Interviewer: The target is a PqqD family protein from the Bacteroidota/Chlorobiota group.

Target sequence: MEMFKKKNIYEGLNLLDLKPVRTFEFVIQDDYKVTLLIPKFRDKILGKYLQPIIKKKFFKVKLDTLGSFVWLNCDGQTTVRELAEKLKKQFGDAAEPADERVARFIQQLYRGDCITFNI

Starting minibinder: DDNVEDILDFLRILAKVAKNKKIYDKFKSLAEKVKSKEKKKDDEIGFSVYLNLIDFFYEINKLKSALEEEFEKSQ

This is the structural model for those sequences.
Amino acid sequence: MEMFKKKNIYEGLNLLDLKPVRTFEFVIQDDYKVTLLIPKFRDKILGKYLQPIIKKKFFKVKLDTLGSFVWLNCDGQTTVRELAEKLKKQFGDAAEPADERVARFIQQLYRGDCITFNI
Amino acid sequence: DDNVEDILDFLRILAKVAKNKKIYDKFKSLAEKVKSKEKKKDDEIGFSVYLNLIDFFYEINKLKSALEEEFEKSQ
């Protein structure tokens, strides 16, 4: 059996028109930055046998101010284009180049299963 | 920094149970990449620093899936 590959079911679509939706839990810290809780195991066979020896069930990934803002707006109703516009409006030059940075961040979140997309 | 050590610990555990040398070597190679990124201090606060961790998470998930298949076959 071949290894599972993440299929690009969005091939032929413009990323900027997709609407990201969060898939993992997160915590908003006291400094208002988001910490992602990325499960080390999901209901899989390795988790059954290895979970008892793993001290921490999640990887904790703290996002910076800009990343936290984008993440919180990944509500399944906001396009990537709109995310970049919101980021630029909120943070001005500190967000630039906003389109490129948001698009890259969204693609990386998708590769890491942190988001999916509403179409 | 706690994340880097946690990731390395997790990779060691996964490598320990790998019976396939190719999968074992990939876990070891990924661990070296994670160590290499820890030694590069990036003082700039921004997207790219935290995005690198998510990229490692993607690679970890690929290797976990391969290992899970191997483990299932050995049942």
């Amino acid at each position: 059996m071949e290894m599972f590959k993440k299929k690009n079911i969005y091939e032929g679509l413009n990323l900027l028109d997709l609407k990201p939706v969060r898939t993992f839990e997160f915590v908003i810290q006291d400094d208002y930055k988001v910490t992602l809780l990325i499960p080390k195991f999901r209901d899989k066979i390795l988790g059954k046998y290895l979970q008892p020896i793993i001290k921490k069930k999640f990887f904790k990934v703290k996002l910076d101010t800009l990343g936290s803002f984008v993440w919180l707006n990944c509500d399944g109703q906001t396009t990537v284009r709109e995310l970049a516009e919101k980021l630029k409006k909120q943070f001005g030059d500190a967000a630039e180049p906003a389109d490129e940075r948001v698009a890259r961040f969204i693609q990386q979140l998708y590769r890491g299963d942190c988001i999916t997309f509403n179409i | 920094d706690d994340n880097v050590e946690d990731i390395l610990d997790f990779l060691r555990i996964l490598a320990k149970v790998a019976k396939n040398k190719k999968i074992y070597d990939k876990f070891k190679s990924l661990a070296e990449k994670v160590k290499s990124k820890e030694k590069k201090k990036d003082d700039e606060i921004g997207f790219s620093v935290y995005l690198n961790l998510i990229d490692f998470f993607y690679e970890i998930n690929k290797l976990k899936s391969a290992l899970e298949e191997e483990f299932e076959k050995s049942q």

How does this design sit?

Designer: Every structure and outcome here is computed, not measured. The binder's first helix lays I7 and F10 against target F59, while its loop residue F47 lies among target L66, G67, R101 and F105. Its third helix runs from target Q108 and R111 to I45 and L46. Each step is compared with the reference, the best design so far.

Interviewer: Do binder substitutions I13Y and E72L reduce predicted affinity?

Designer: Yes, they reduce it. Y13 adds target L50 and I53 to its contact with I54, and L72 still touches target I45. But binder F10 loses target I54, and binder E68 sits near the like-charged target D43, possibly outweighing that gain.

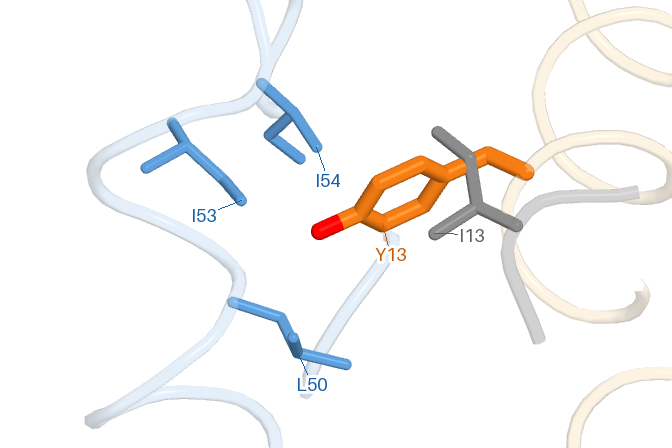
I13Y beside target L50, I53 and I54, with the old side chain gray, the new orange and the target blue. Here and below, any dashes link polar atoms that lie close in one sampled model; only those that persist from model to model count as bonds in the text.

Interviewer: Is predicted binding gained or reduced with F47M and K73L?

Designer: Neither; it's about unchanged. Methionine gives up the backbone hydrogen bond to target D64 but keeps L66, R101 and F105 and reaches V70 and V102, so a flexible hydrophobic chain seems adequate. Binder position 73 makes no lasting contact either way.

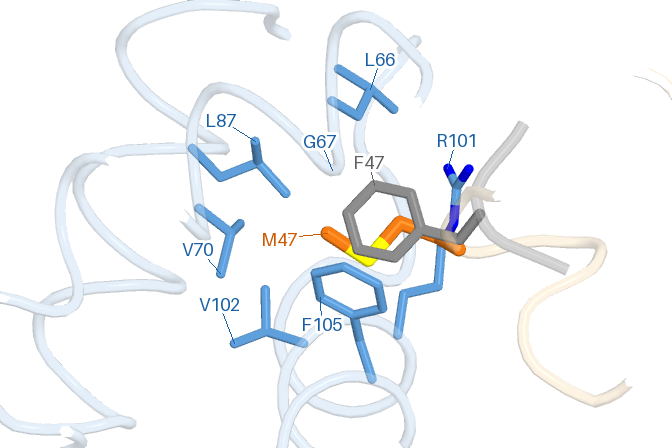
F47M among target L66, V70, R101, V102 and F105.

Interviewer: If F57L and Y58D were the only differences, would modelled binding remain the same?

Designer: Yes, roughly. Leucine covers target I38 and F59 as phenylalanine does. D58 adds a salt bridge to target R111, without net benefit.

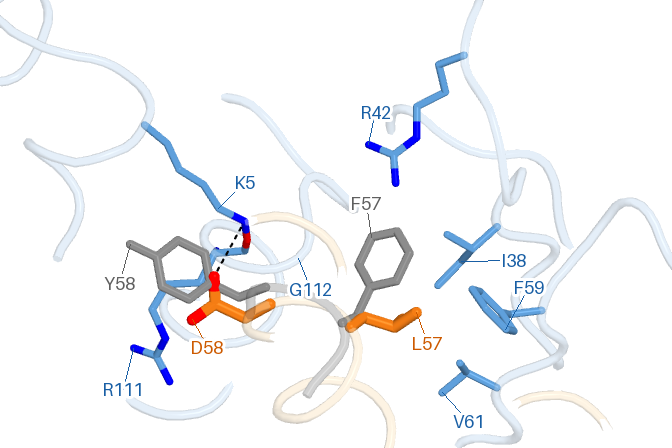
F57L and Y58D near target I38, F59 and R111.

Interviewer: Do L14W and L51N reduce predicted affinity?

Designer: Yes, sharply, and no reliable pose emerges. In the reference, binder L51 rests on target R104, F105 and Q108, while L14 only grazes target F41 and L50. Asparagine may be too polar, or tryptophan too bulky.

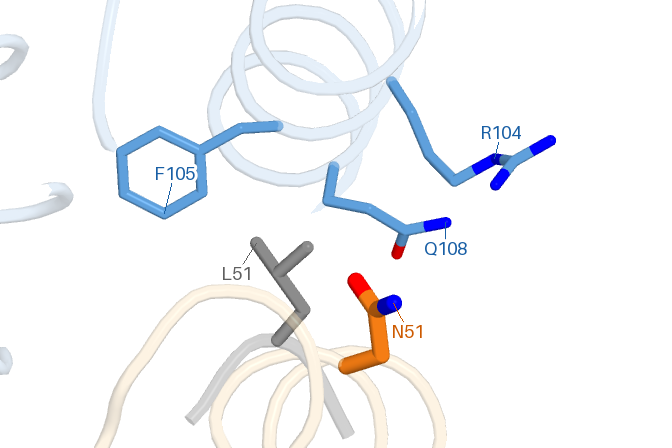
L51N beside target R104, F105 and Q108.

Interviewer: Is predicted binding gained or reduced with L14F and F47I?

Designer: Greatly reduced, with placement again uncertain. Branched isoleucine may fit around target F105 less well than methionine. However, this step also enlarges binder L14, so crowding there is equally plausible.

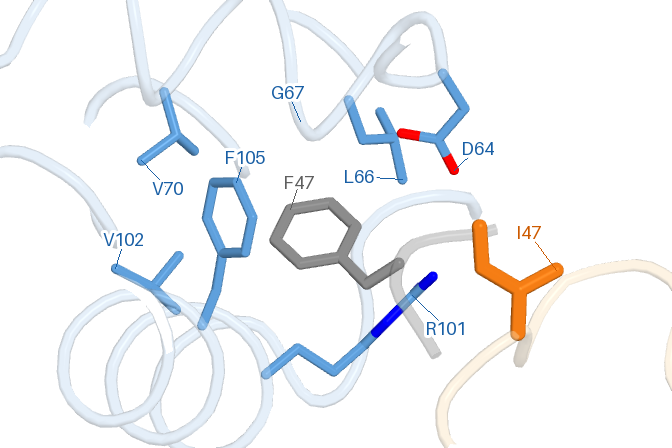
F47I laid onto the earlier pose, near target L66, V70 and F105.

Interviewer: With only I7V and F10Q, would modelled binding hold?

Designer: No, it would fall steeply, leaving no dependable pose. Both original residues cover target F59, and F10 also meets target K40, F41 and I54. A shorter chain and a polar amide probably strip that hydrophobic cover.

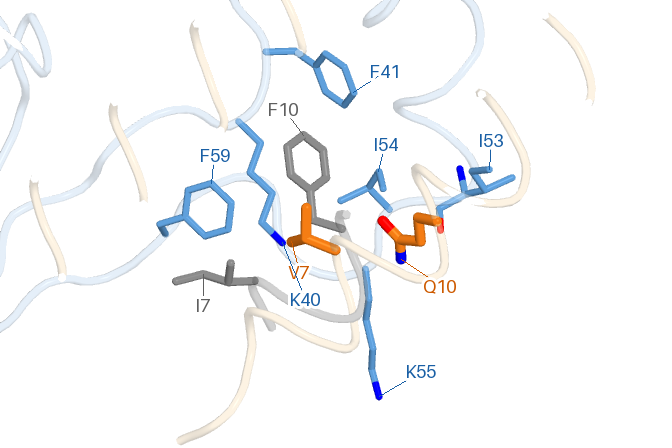
I7V and F10Q laid onto the earlier pose, near target F41, I54 and F59.

Interviewer: Do E69I and F71W reduce predicted affinity?

Designer: No, they leave it about as is. Tryptophan keeps phenylalanine's partners, target I45, L46 and Y49, suggesting room for a larger ring. Position 69 loses only a faint touch on target M3.

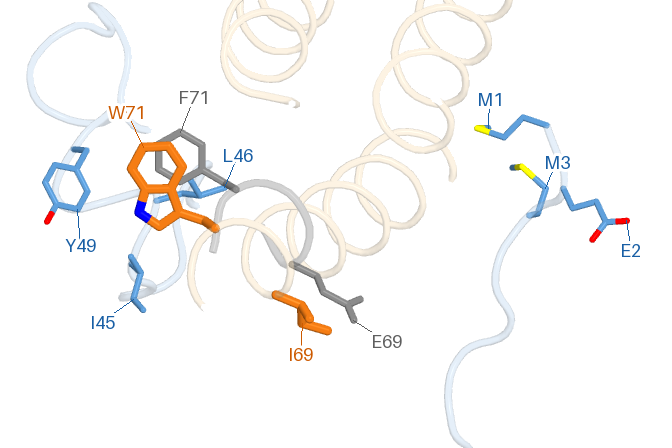
E69I and F71W near target M3, I45, L46 and Y49.

Interviewer: Is predicted binding gained or reduced with E68I and F71S?

Designer: Reduced. Binder E68 leans on target K44 and L46, and F71 on I45, L46 and Y49. Neither replacement holds a contact, and the pose shifts, perhaps because both supports go together.

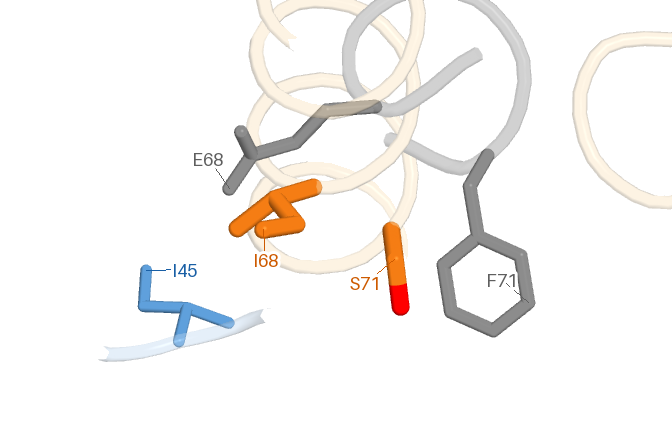
E68I and F71S near target I45, with the old binder laid onto the new pose.

Interviewer: With only G46M and I54Q, would modelled binding stay level?

Designer: No, it would drop heavily, with no trustworthy pose. Binder G46 hydrogen-bonds through its backbone to target D64, and binder I54 sits against target Q108 and L109. Methionine could strain the loop, or glutamine could bury a polar group unfavorably.

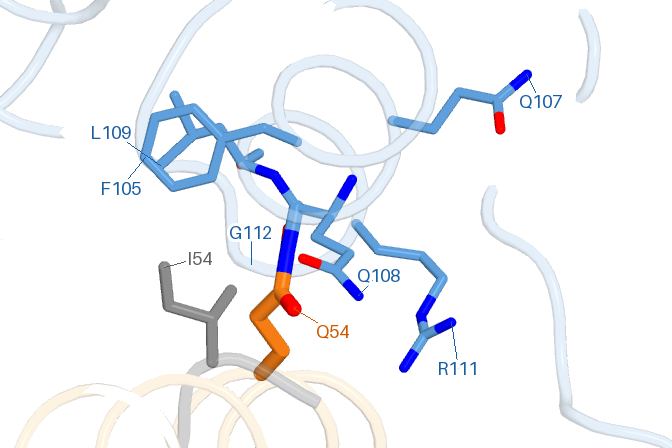
I54Q beside target F105, Q108 and L109.

Interviewer: Do Y50D and A66L reduce predicted affinity?

Designer: No, they raise it, giving a new reference. Tyrosine's packing on target K62, L63 and D64 gives way to a light aspartate touch, while binder F47 and S48 gain hydrogen bonds to the target backbone there. Binder L66 reaches target F4, which alanine doesn't. A closer loop fit, the new hydrophobic contact or both could be responsible.

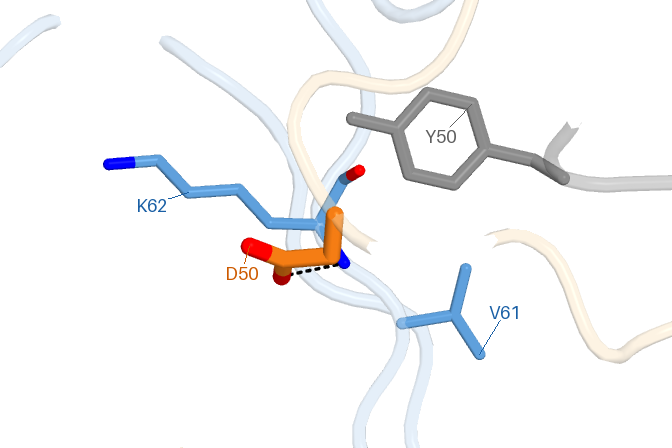
Y50D near target V61 and K62, with the old binder laid onto the new pose.

Interviewer: Is predicted binding gained or reduced with N3T and E59D?

Designer: Gained, and both carry forward. T3 preserves the hydrogen bond to the backbone of target K60. Binder E59 bonds to target M3's backbone but lies near negative E2. The shorter aspartate avoids that repulsion, bonds to the backbones of both M3 and F4, and pairs with target R111. That looks the likelier cause, though it isn't isolated.

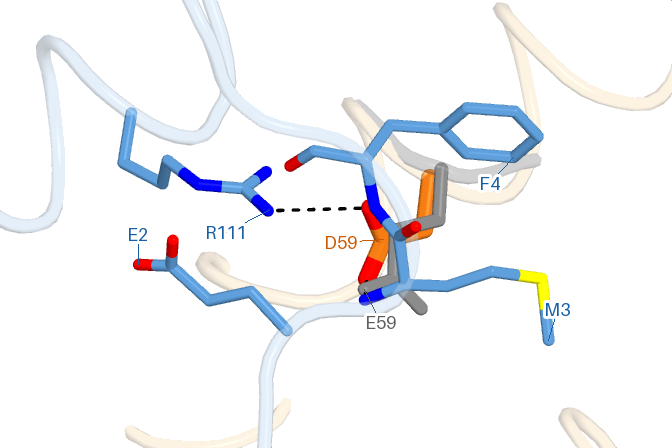
E59D among target E2, M3, F4 and R111.

Interviewer: With only I45N and N61P, would modelled binding remain the same?

Designer: No, it would decrease. The positions keep their partners, target R101 and R42 respectively, though binder K26 loses target M3 and K64 loses target F41. Proline may distort the third helix.

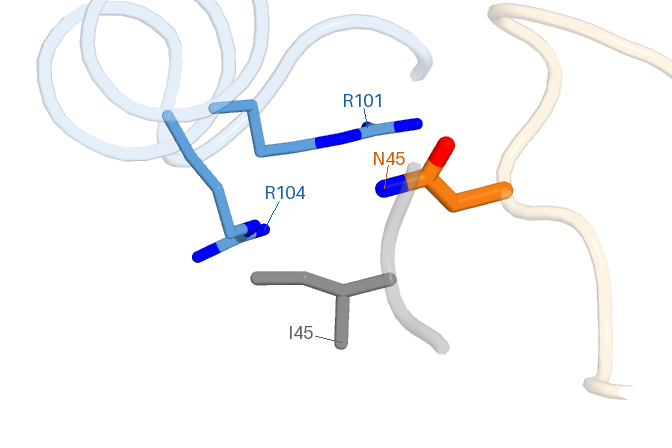
I45N near target R101 and R104, with the old binder laid onto the new pose.

Interviewer: Do L30N and E72Y reduce predicted affinity?

Designer: Yes, severely. Y72 sits more fully on target I45, but N30 only brushes target M3, where leucine nestles, and binder K33 and S48 lose hydrogen bonds to the target backbone. Asparagine may unsettle the second helix and its hold on the target's N-terminus.

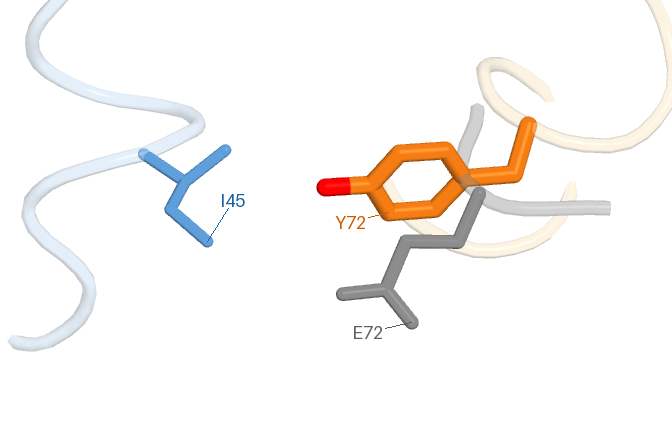
E72Y beside target I45.

Interviewer: Is predicted binding gained or reduced with S48H and E68R?

Designer: Neither, essentially. Arginine turns repulsion from target D43 into a salt bridge. Histidine trades serine's contacts with target K62 and L63 for a backbone bond to D64. The effects may cancel, or both be small.

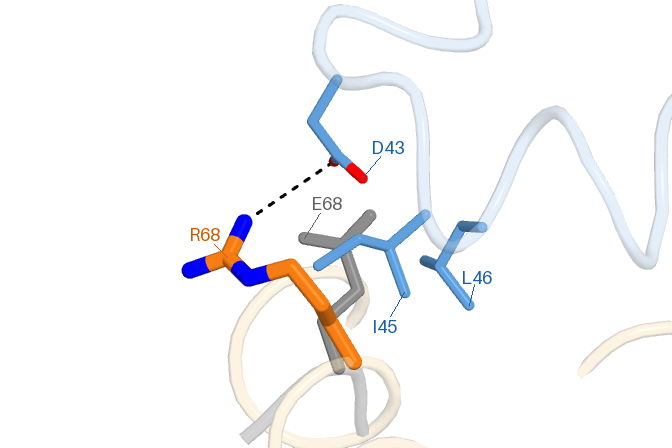
E68R beside target D43, I45 and L46.

Interviewer: With only D55P and E68S, would modelled binding remain the same?

Designer: No, it would increase, so this becomes the reference. Proline swaps a backbone bond to target R111 for packing against Q108 and R111, and near the start of a helix its rigidity is often tolerated. Serine still touches target L46 without repelling D43. Either could contribute.

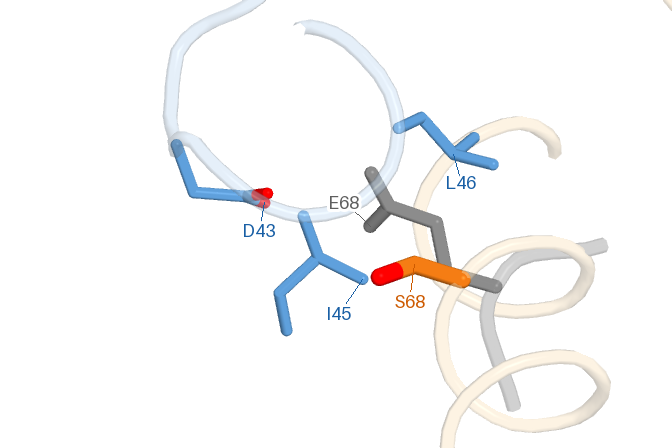
E68S beside target D43, I45 and L46.

Interviewer: Do G46K and F47D reduce predicted affinity?

Designer: Yes, drastically, and no convincing pose remains. Reference F47 fills a largely hydrophobic pocket lined by target L66, L87, V102 and F105, where burying aspartate should be costly. Losing the flexible glycine may also matter.

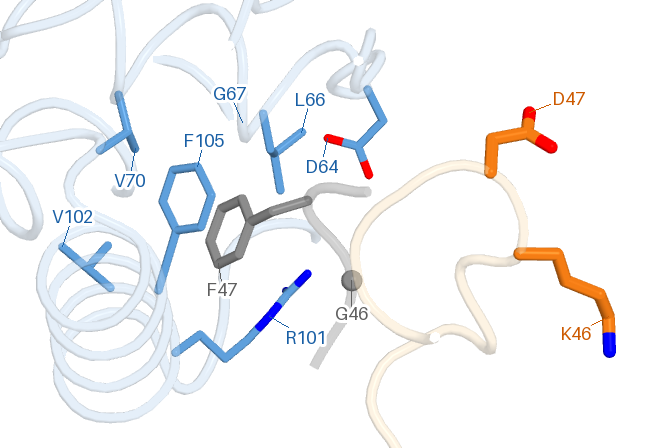
G46K and F47D laid onto the earlier pose, near target D64, L66, V102 and F105.

Interviewer: Is predicted binding gained or reduced with I45E and K64S?

Designer: Neither; it's much the same. Binder E45 keeps the backbone bond to target R101 but loses isoleucine's packing, and S64 gives up lysine's salt bridge to target D43. A new bridge from binder D42 to target R104 may compensate.

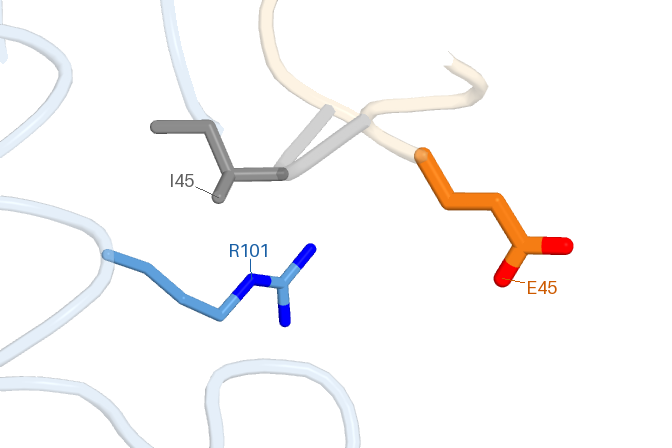
I45E near target R101, with the old binder laid onto the new pose.

Interviewer: With only S29A and F71I, would modelled binding remain the same?

Designer: Yes, approximately. Before and after, position 29 merely skims target M3 and position 71 target L46, so little seems at stake.

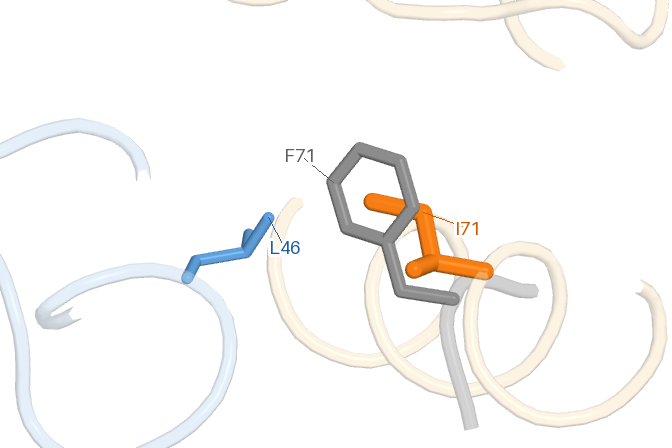
F71I beside target L46.

Interviewer: Which design is best overall?

Designer: The one carrying N3T, Y50D, D55P, E59D, A66L and E68S, predicted to bind far better than the start, with a confidently modelled interface.

Final sequence: DDTVEDILDFLRILAKVAKNKKIYDKFKSLAEKVKSKEKKKDDEIGFSVDLNLIPFFYDINKLKSLLSEEFEKSQ

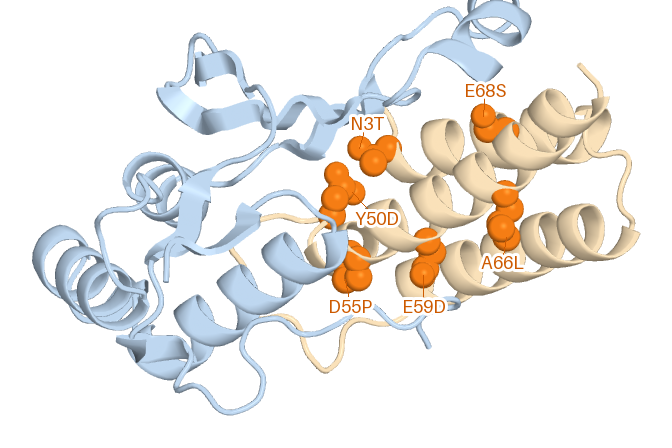
The final complex, with the target pale blue, the binder pale orange and side chains differing from the start as orange spheres.

Interviewer: What does this target want from a binder?

Designer: The predictions favor phenylalanine or methionine at binder position 47, in the pocket by target F105, with loop hydrogen bonds to target K62 and D64. They favor hydrophobic binder residues at 7, 10 and 57 over target F59, and at 51 and 54 against target F105 and L109. The target's M3 and F4 seem suited to binder L30, L66 and a short hydrogen-bonding D59, while proline at 55 and serine at 68 also fit the best design.

They disfavor polar replacements at binder 10, 30, 47, 51 and 54, bulk at 14, losing G46, and proline at 61. Extra salt bridges alone promise no gain. Because every substitution comes paired with another, these single-position lessons remain inferences.